The target is a FecR protein domain-containing protein from Methylovorus sp. MM2: MLALCFSHELLAATENLPAGKLKVVNGNVQIVRSGQSMSAKVGDYLNALDEIVTGPNSSAGITMQDDTLMSMGPNSRLALNQYAYDPVTNEGKLDASLIKGALRFISGIIGKTSPRSVAIRTPVSTIGIRGTDFIVEVPDGQ

The starting design is an 83-residue minibinder: MSEELEKSREIIRQLKSIFDKDDVEKVPYDYEDDYLEIELDPNSPAFIRVYMINGDQIYAVIIPANSKASVIRLPPPNRFEAL

Structure prediction before any mutation:
């Protein structure tokens, strides 16, 4: 009984750690996870590999584990390609793609302590940062 | 053009309103050393707009389609010193 529990519980606990949480939801916001689309609500957890999609007249506010804040404007799609954060060492990795729409990115601990570990991608660019507050807008039709 | 400027102001206002001032103030910034660096894919067919927010100031760049620049940095180098 005891040896079997060690292996499975370790894997499940690691896989269940959230990357972030939705703090603000206005209008129509969807989380796309493992090919399944779900309506988002305030307090919903976000995992690495999730996509967040906002409709017209809609917006979302996201808080990541390292206190990174991301705001999504209307008609936007954001993919969380990779996220890891170690609160003991403050090291981490944040790789996200803004596929379309508008995103405000406010650096948290990863962007201040490990700036080369943050990449915000668009269809035409990769944005690297050191401790910044910025907005990127990717128009439709790319 | 006045329509394009109003659209940019509205997007900035919308995104800035999502988190209140107390949420934003939790994240410390060193504005003197803070920057972003935009690495462009060659011959990109579309443009993006980037706005770096530095307190009450906003640095803005519009990167046009098929830009030949490979890297853009914000805030931009001091133009007097860069020249």
């Amino acid at each position: 009984m005891l040896a079997l529990c060690f292996s499975h519980e370790l894997l499940a606990a690691t896989e269940n750690l959230p990357a972030g949480k939705l703090k603000v939801v206005n209008g129509n916001v969807q989380i796309v996870r493992s090919g399944q689309s779900m309506s988002a609500k305030v307090g919903d957890y976000l995992n690495a590999l999730d996509e967040i999609v906002t409709g017209p007249n809609s917006s979302a506010g996201i808080t990541m584990q390292d206190d990174t804040l991301m705001s999504m404007g209307p008609n936007s799609r954001l993919a969380l390609n990779q996220y890891a954060y170690d609160p003991v060492t403050n090291e981490g990795k944040l790789d996200a793609s803004l596929i379309k729409g508008a995103l405000r990115f406010i650096s948290g601990i990863i962007g201040k302590t490990s700036p080369r570990s943050v990449a915000i991608r668009t269809p035409v660019s990769t944005i690297g940062i050191r401790g910044t507050d910025f907005i990127v807008e990717v128009p439709d039709g790319q | 053009m006045s329509e394009e400027l109003e659209k940019s102001r509205e997007i900035i206002r919308q995104l800035k309103s999502i988190f209140d001032k107390d949420d934003v103030e939790k994240v410390p910034y060193d504005y003197e050393d803070d920057y972003l660096e935009i690495e462009l894919d060659p011959n990109s067919p579309a443009f993006i707009r980037v706005y770096m927010i530095n307190g009450d100031q906003i640095y803005a760049v519009i990167i046009p389609a098929n830009s030949k620049a490979s890297v853009i940095r914000l805030p931009p180098p001091n133009r007097f010193e860069a020249l």

The site is mostly beta strand. The binder's first strand makes backbone hydrogen bonds along target T126 to R130, and its second does the same along target D133 to E137. Its first helix and the following loop rest on a face that includes target V24, L69 and S71. All structures and effects described here are computed predictions, judged at the binding interface, rather than measurements.

Each trial applies a few swaps to the baseline, the best design so far. Swapped residues always belong to the binder.

## Trial 1: L36->S, E39->I

On the first strand, L36 packs against target I127, I129 and F134, while E39 pairs its backbone with target T126. The swaps are predicted to destabilize the complex, and are dropped. S36 only grazes target R130 and G131, and I39 now pairs with target G128, suggesting that the strand slips. A small polar serine is probably a poor filler for leucine's hydrophobic patch.

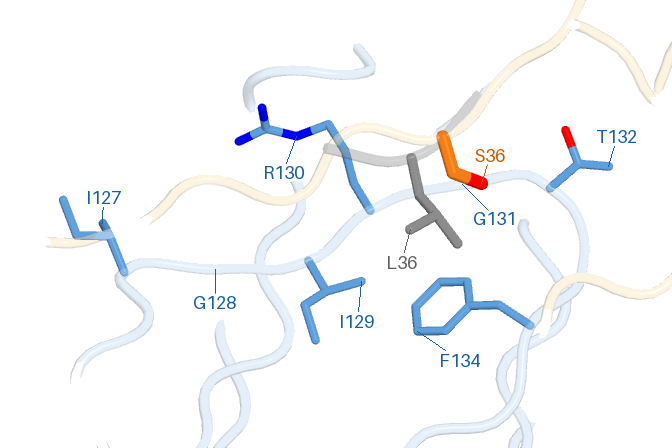
L36->S near target I127, I129 and F134, with the old side chain gray, the new one orange and target residues blue. The close-ups each come from a single predicted structure, whose polar contacts are dashed; the text goes by what most predictions agree on, which may be fewer bonds.

## Trial 2: I18->V, Y35->W, F47->Y, I48->L

Helix residue I18 touches target V24, S59 and S71. Y35, F47 and I48 lie against target R130, P139 and V124, respectively. The predicted effect is neutral, so the baseline stays. V18 loses target S59, Y47 keeps its contact, and W35 and L48 reach additional neighbors. Touching more of the target brings no net gain here.

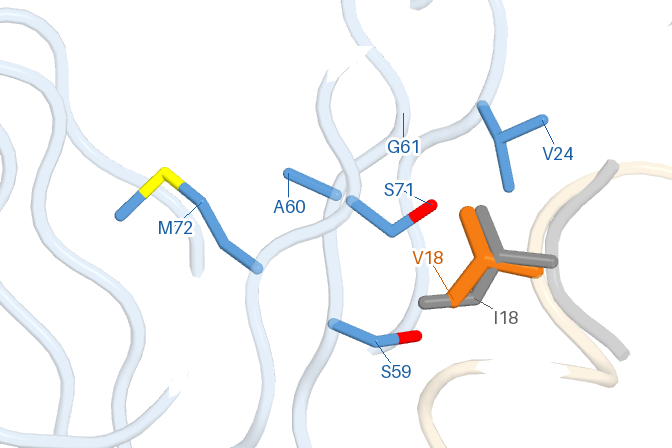
I18->V beside target V24, S59 and S71.

## Trial 3: Y29->H, D34->Y, Y35->F, I38->N

Loop residue Y29 rests on target I106 and G131 to D133, and D34 forms a salt bridge with target K112. Y35 and I38 pack against target R130 and I127. This set is computed to be very unfavorable and is discarded. No reliable bound structure emerges, so the cause is uncertain, though removing a charge pair and making a hydrophobic contact polar could both hurt.

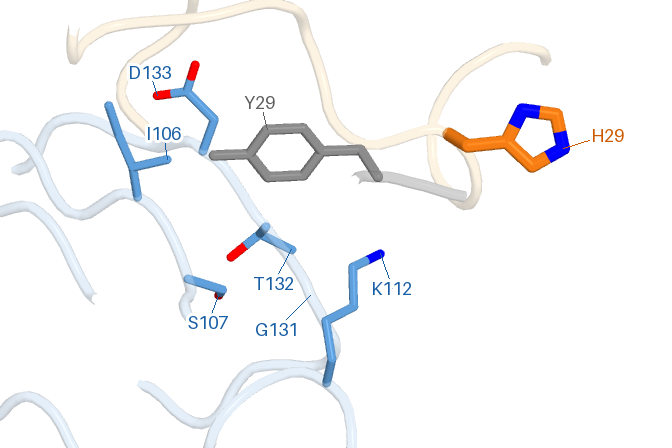
Y29->H laid onto the earlier design's pose, near target I106, K112 and G131 to D133.

## Trial 4: R49->K, Y51->M

On the second strand, R49 forms a salt bridge with target E137 and Y51 packs against target I135. The pair is predicted to weaken binding and is not kept. Yet the salt bridge, packing and backbone bonds all survive, leaving the decline unexplained.

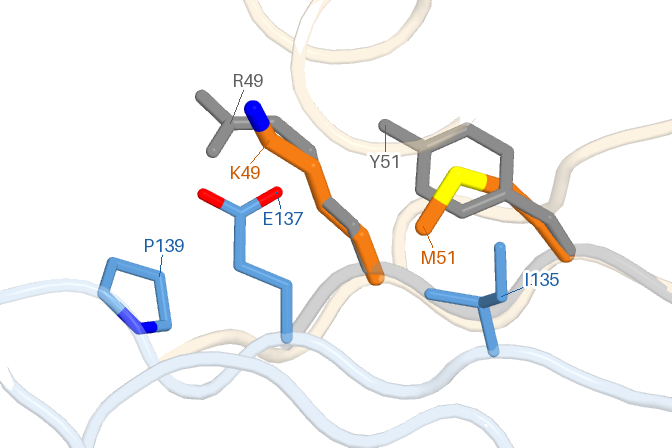
R49->K and Y51->M beside target I135 and E137.

## Trial 5: L36->Y, I53->Q

L36 fills the patch at target I127, I129 and F134, while I53 covers target D133 and I135. The predicted effect is strongly negative, and the baseline holds. The binder cannot be placed with confidence. Tyrosine may be too bulky for the patch, or glutamine too polar to cover an isoleucine.

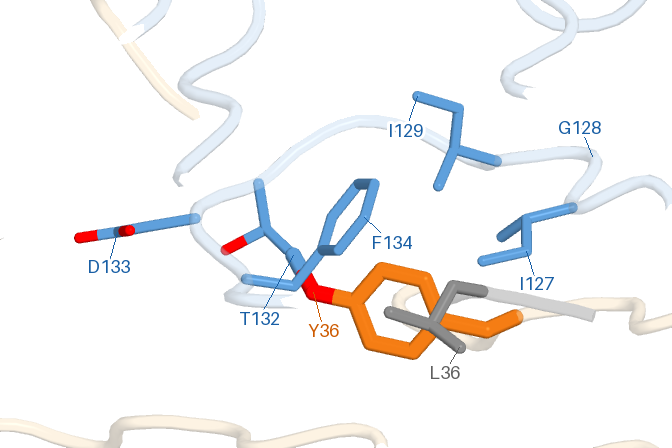
L36->Y near target I127, I129 and F134.

## Trial 6: I18->V, Y31->F, P45->K, F47->Y

I18 touches target V24, S59 and S71, and F47 touches target P139. Loop residues Y31 and P45 have no consistent target contact. Together the swaps are predicted to stabilize the complex, and all four enter the baseline.

V18 and Y47 behave as in trial 2, F31 brushes target K112, and K45 still has no steady partner. Elsewhere, L15 reaches target G73 and Y51 gains a hydrogen bond to target E137. The benefit may come from the binder settling differently, but no single swap can be credited.

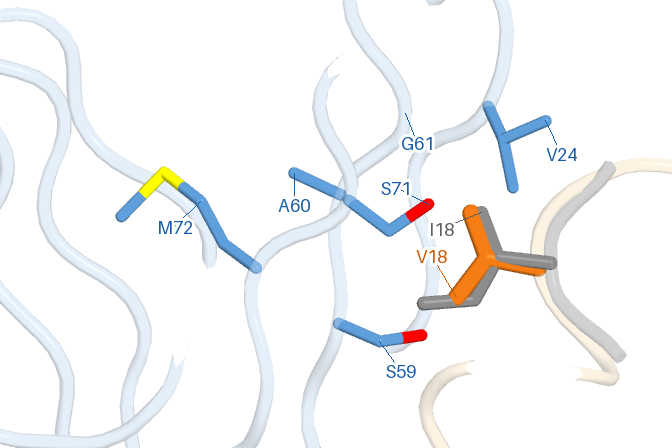
I18->V with target V24, S59 and S71 nearby.

## Trial 7: Y29->M, S44->L

In the new baseline, Y29 lies against target I109, K112 and T113, and S44 touches target V124. These loop swaps are predicted to weaken binding sharply, and neither is kept. With no dependable model of the complex, the reason is open. Methionine may lack the flat surface tyrosine offers, or leucine may crowd its loop.

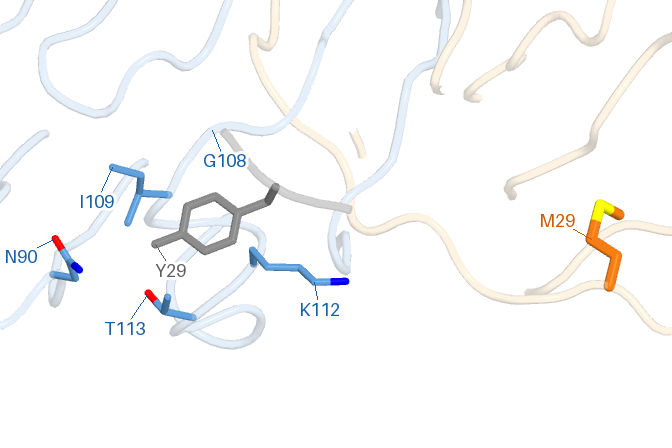
Y29->M laid onto the earlier design's pose, near target I109, K112 and T113.

## Trial 8: F19->L, D30->G

F19, just past the first helix, packs against target K23, G61, I62 and L69. D30 only skims target K112. The result is computed to be unfavorable, leaving the baseline unchanged. L19 gives up the ring's contacts for target M70 and S71, and G30 has no stable partner. Leucine probably cannot cover the same surface, though glycine may also loosen the loop.

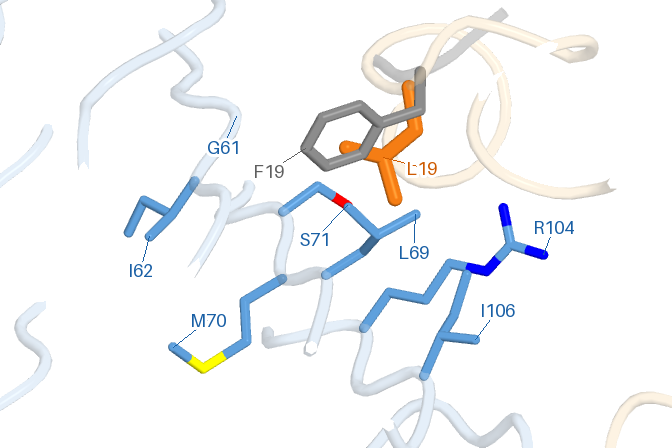
F19->L among target G61, I62, L69, M70 and S71.

## Trial 9: V18->Y, Y29->R

V18 sits against target V24 and S71, and Y29 against target I109, K112 and T113. A large destabilization is predicted, so both swaps are dropped. No trustworthy pose is found. Tyrosine could overfill a spot that accepts valine or isoleucine, and arginine would bring positive charge close to target K112.

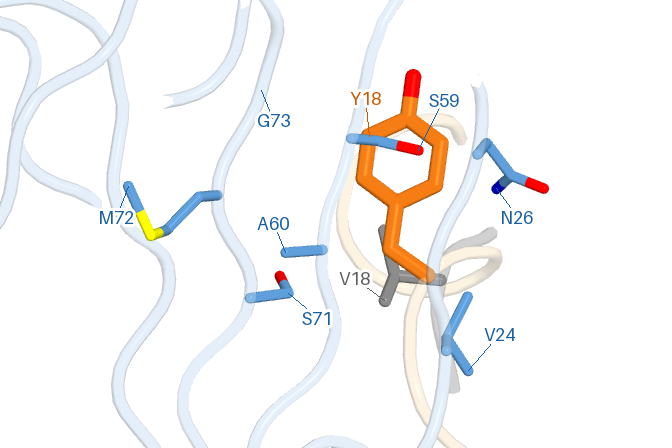
V18->Y near target V24, S59 and S71.

## Trial 10: L15->A, D30->N, D34->H, Y51->H

Helix residue L15 nestles among target S71, M72, G73, A102 and I135. D30 skims target K112, D34 forms a salt bridge with it, and Y51 contacts target I135 and E137. The predicted effect is strongly negative, and the set is rejected.

A15 makes only a backbone hydrogen bond, to target S71. N30 loses touch, H34 trades the salt bridge for a hydrogen bond to target G131, and H51 keeps tyrosine's contacts. The vacated leucine site is a likely cost, perhaps along with the lost charge pair.

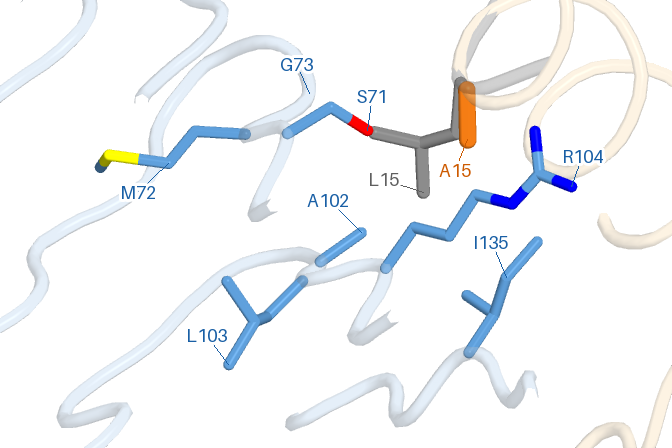
L15->A among target S71, M72, A102 and I135.

## Trial 11: K16->E, I38->G

Helix residue K16 has a faint contact with target R104, and I38 packs against target I127. The swaps are computed to be highly unfavorable and are set aside. The binder's placement becomes uncertain. Glycine removes the packing and tends to destabilize strands, which may outweigh any attraction between E16 and target R104.

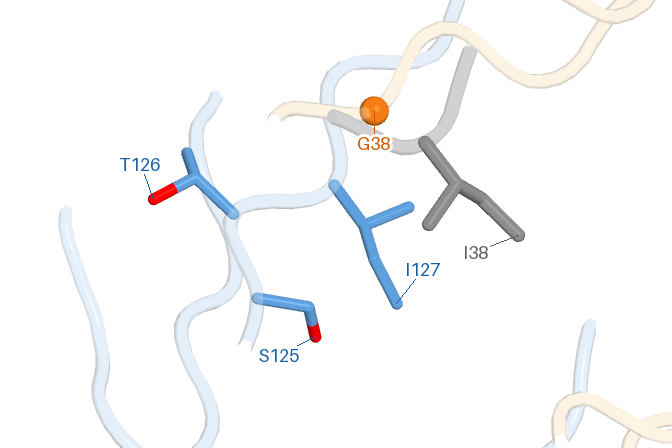
I38->G beside target S125, T126 and I127.

## Trial 12: S8->N, I11->F, F19->M, D34->H

On the first helix, S8 grazes target E137 and I11 touches target P74. F19 covers target K23, G61, I62 and L69, and D34 pairs with target K112. Binding is predicted to weaken greatly, so the baseline stands.

N8 loses contact, and F11 meets target A102, I135 and E137 instead. M19 retains only target G61 and L69, and H34 again gives up the salt bridge. Reduced coverage at 19 is one plausible cause, echoing trial 8.

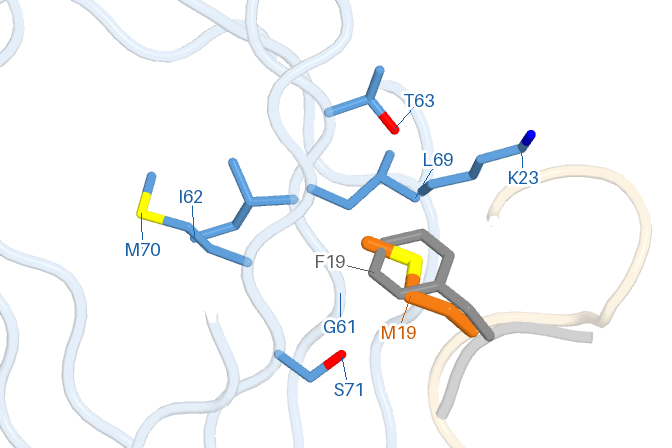
F19->M near target K23, G61, I62 and L69.

## Trial 13: F31->N, E37->Q, R49->A, Y51->F

F31 brushes target K112, and E37 pairs its backbone with target G128. R49 and Y51 both bond to target E137, with Y51 also packing on target I135. The combination is predicted to destabilize the complex severely and is discarded. It yields no convincing bound structure. Alanine and phenylalanine remove both side-chain bonds to target E137, which may contribute.

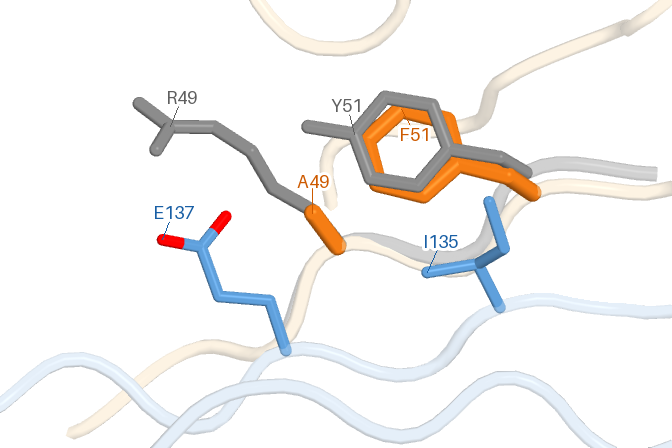
Y51->F and R49->A beside target I135 and E137.

## Trial 14: V27->R, Y51->I

Loop residue V27 packs against target L69 and I106. Y51 packs against target I135 and hydrogen bonds to target E137. The pair is predicted to strengthen binding, and both swaps join the baseline.

R27 preserves the packing and adds a hydrogen bond to the backbone of target S107, a job suited to arginine's long nonpolar stem and polar tip. I51 keeps target I135 but loses the bond to target E137, so that bond appears dispensable. Its branched shape also suits a strand. L15 gains target L103 and R104 as well, and either swap could be responsible for the improvement.

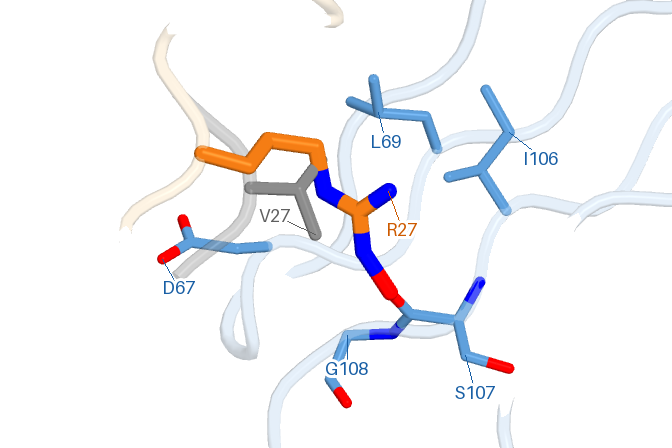
V27->R near target L69, I106 and S107.

## Trial 15: F19->Y, E37->N, A46->H, I51->V

F19 covers target K23, G61, I62 and L69, and E37 pairs with target G128. A46 touches target Q142, and I51 packs against target I135. The outcome is computed to be very unfavorable, and nothing carries forward.

Y19 adds hydrogen bonds to target I62 and T63, N37 keeps its pairing, and H46 also reaches target V124. The shorter V51 loses its packing on target I135. That gap may matter, and the new hydrogen bonds may not repay the cost of taking a hydroxyl out of water.

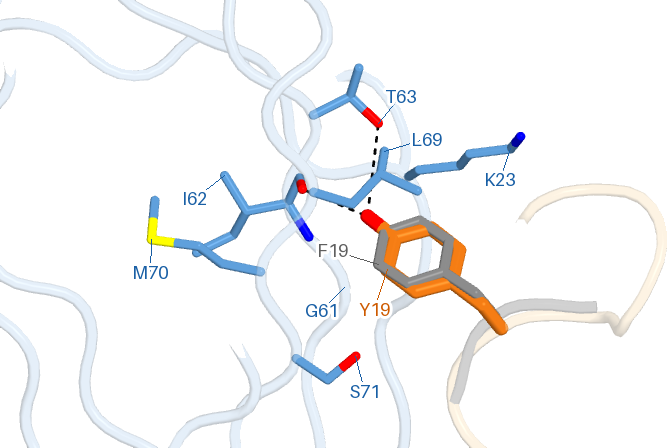
F19->Y among target G61, I62, T63 and L69.

## Trial 16: P28->R, P42->L

Neither loop proline has a steady target contact in the baseline. Their replacement is predicted to weaken binding dramatically and is rejected, with no reliable pose obtained. Lost contacts cannot explain this. Proline restricts the backbone, so one or both may hold the loops in shape, although P45 was replaced without apparent harm.

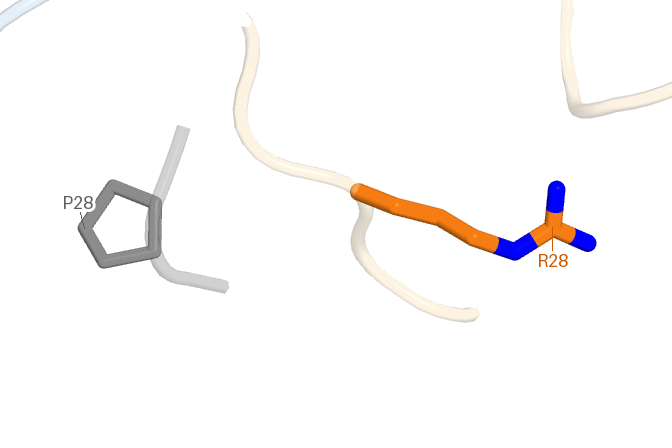
P28->R laid onto the earlier design's pose, with no target residue close enough to be drawn.

## The resulting design

The best design comes from trial 14 and carries I18->V, V27->R, Y31->F, P45->K, F47->Y and Y51->I. It is predicted to bind far more strongly than the start, with a confidently modelled interface: MSEELEKSREIIRQLKSVFDKDDVEKRPYDFEDDYLEIELDPNSKAYIRVIMINGDQIYAVIIPANSKASVIRLPPPNRFEAL

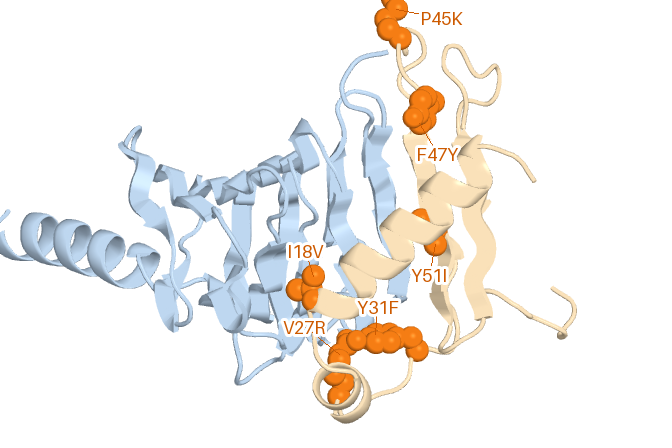
The whole final complex, with the target pale blue, the binder pale orange and side chains that differ from the start as orange spheres.

## What this target wants

The predictions favor two binder strands paired with the target's backbone and lined with medium-sized hydrophobic side chains: L36 at target I127, I129 and F134, I38 at target I127, and I51 and I53 at target I135. On the neighboring face, they favor leucine at 15, a compact branched residue at 18 and phenylalanine at 19. Around the edges, they favor R27 reaching target S107, tyrosine at 29 and R49 pairing with target E137.

Because swaps came in groups, these preferences are inferences. The predictions argue against shrinking L15, L36, I38 or I51, putting tyrosine at 18, 19 or 36, and replacing P28 and P42 together. Extra contacts or hydrogen bonds alone do not ensure a better prediction.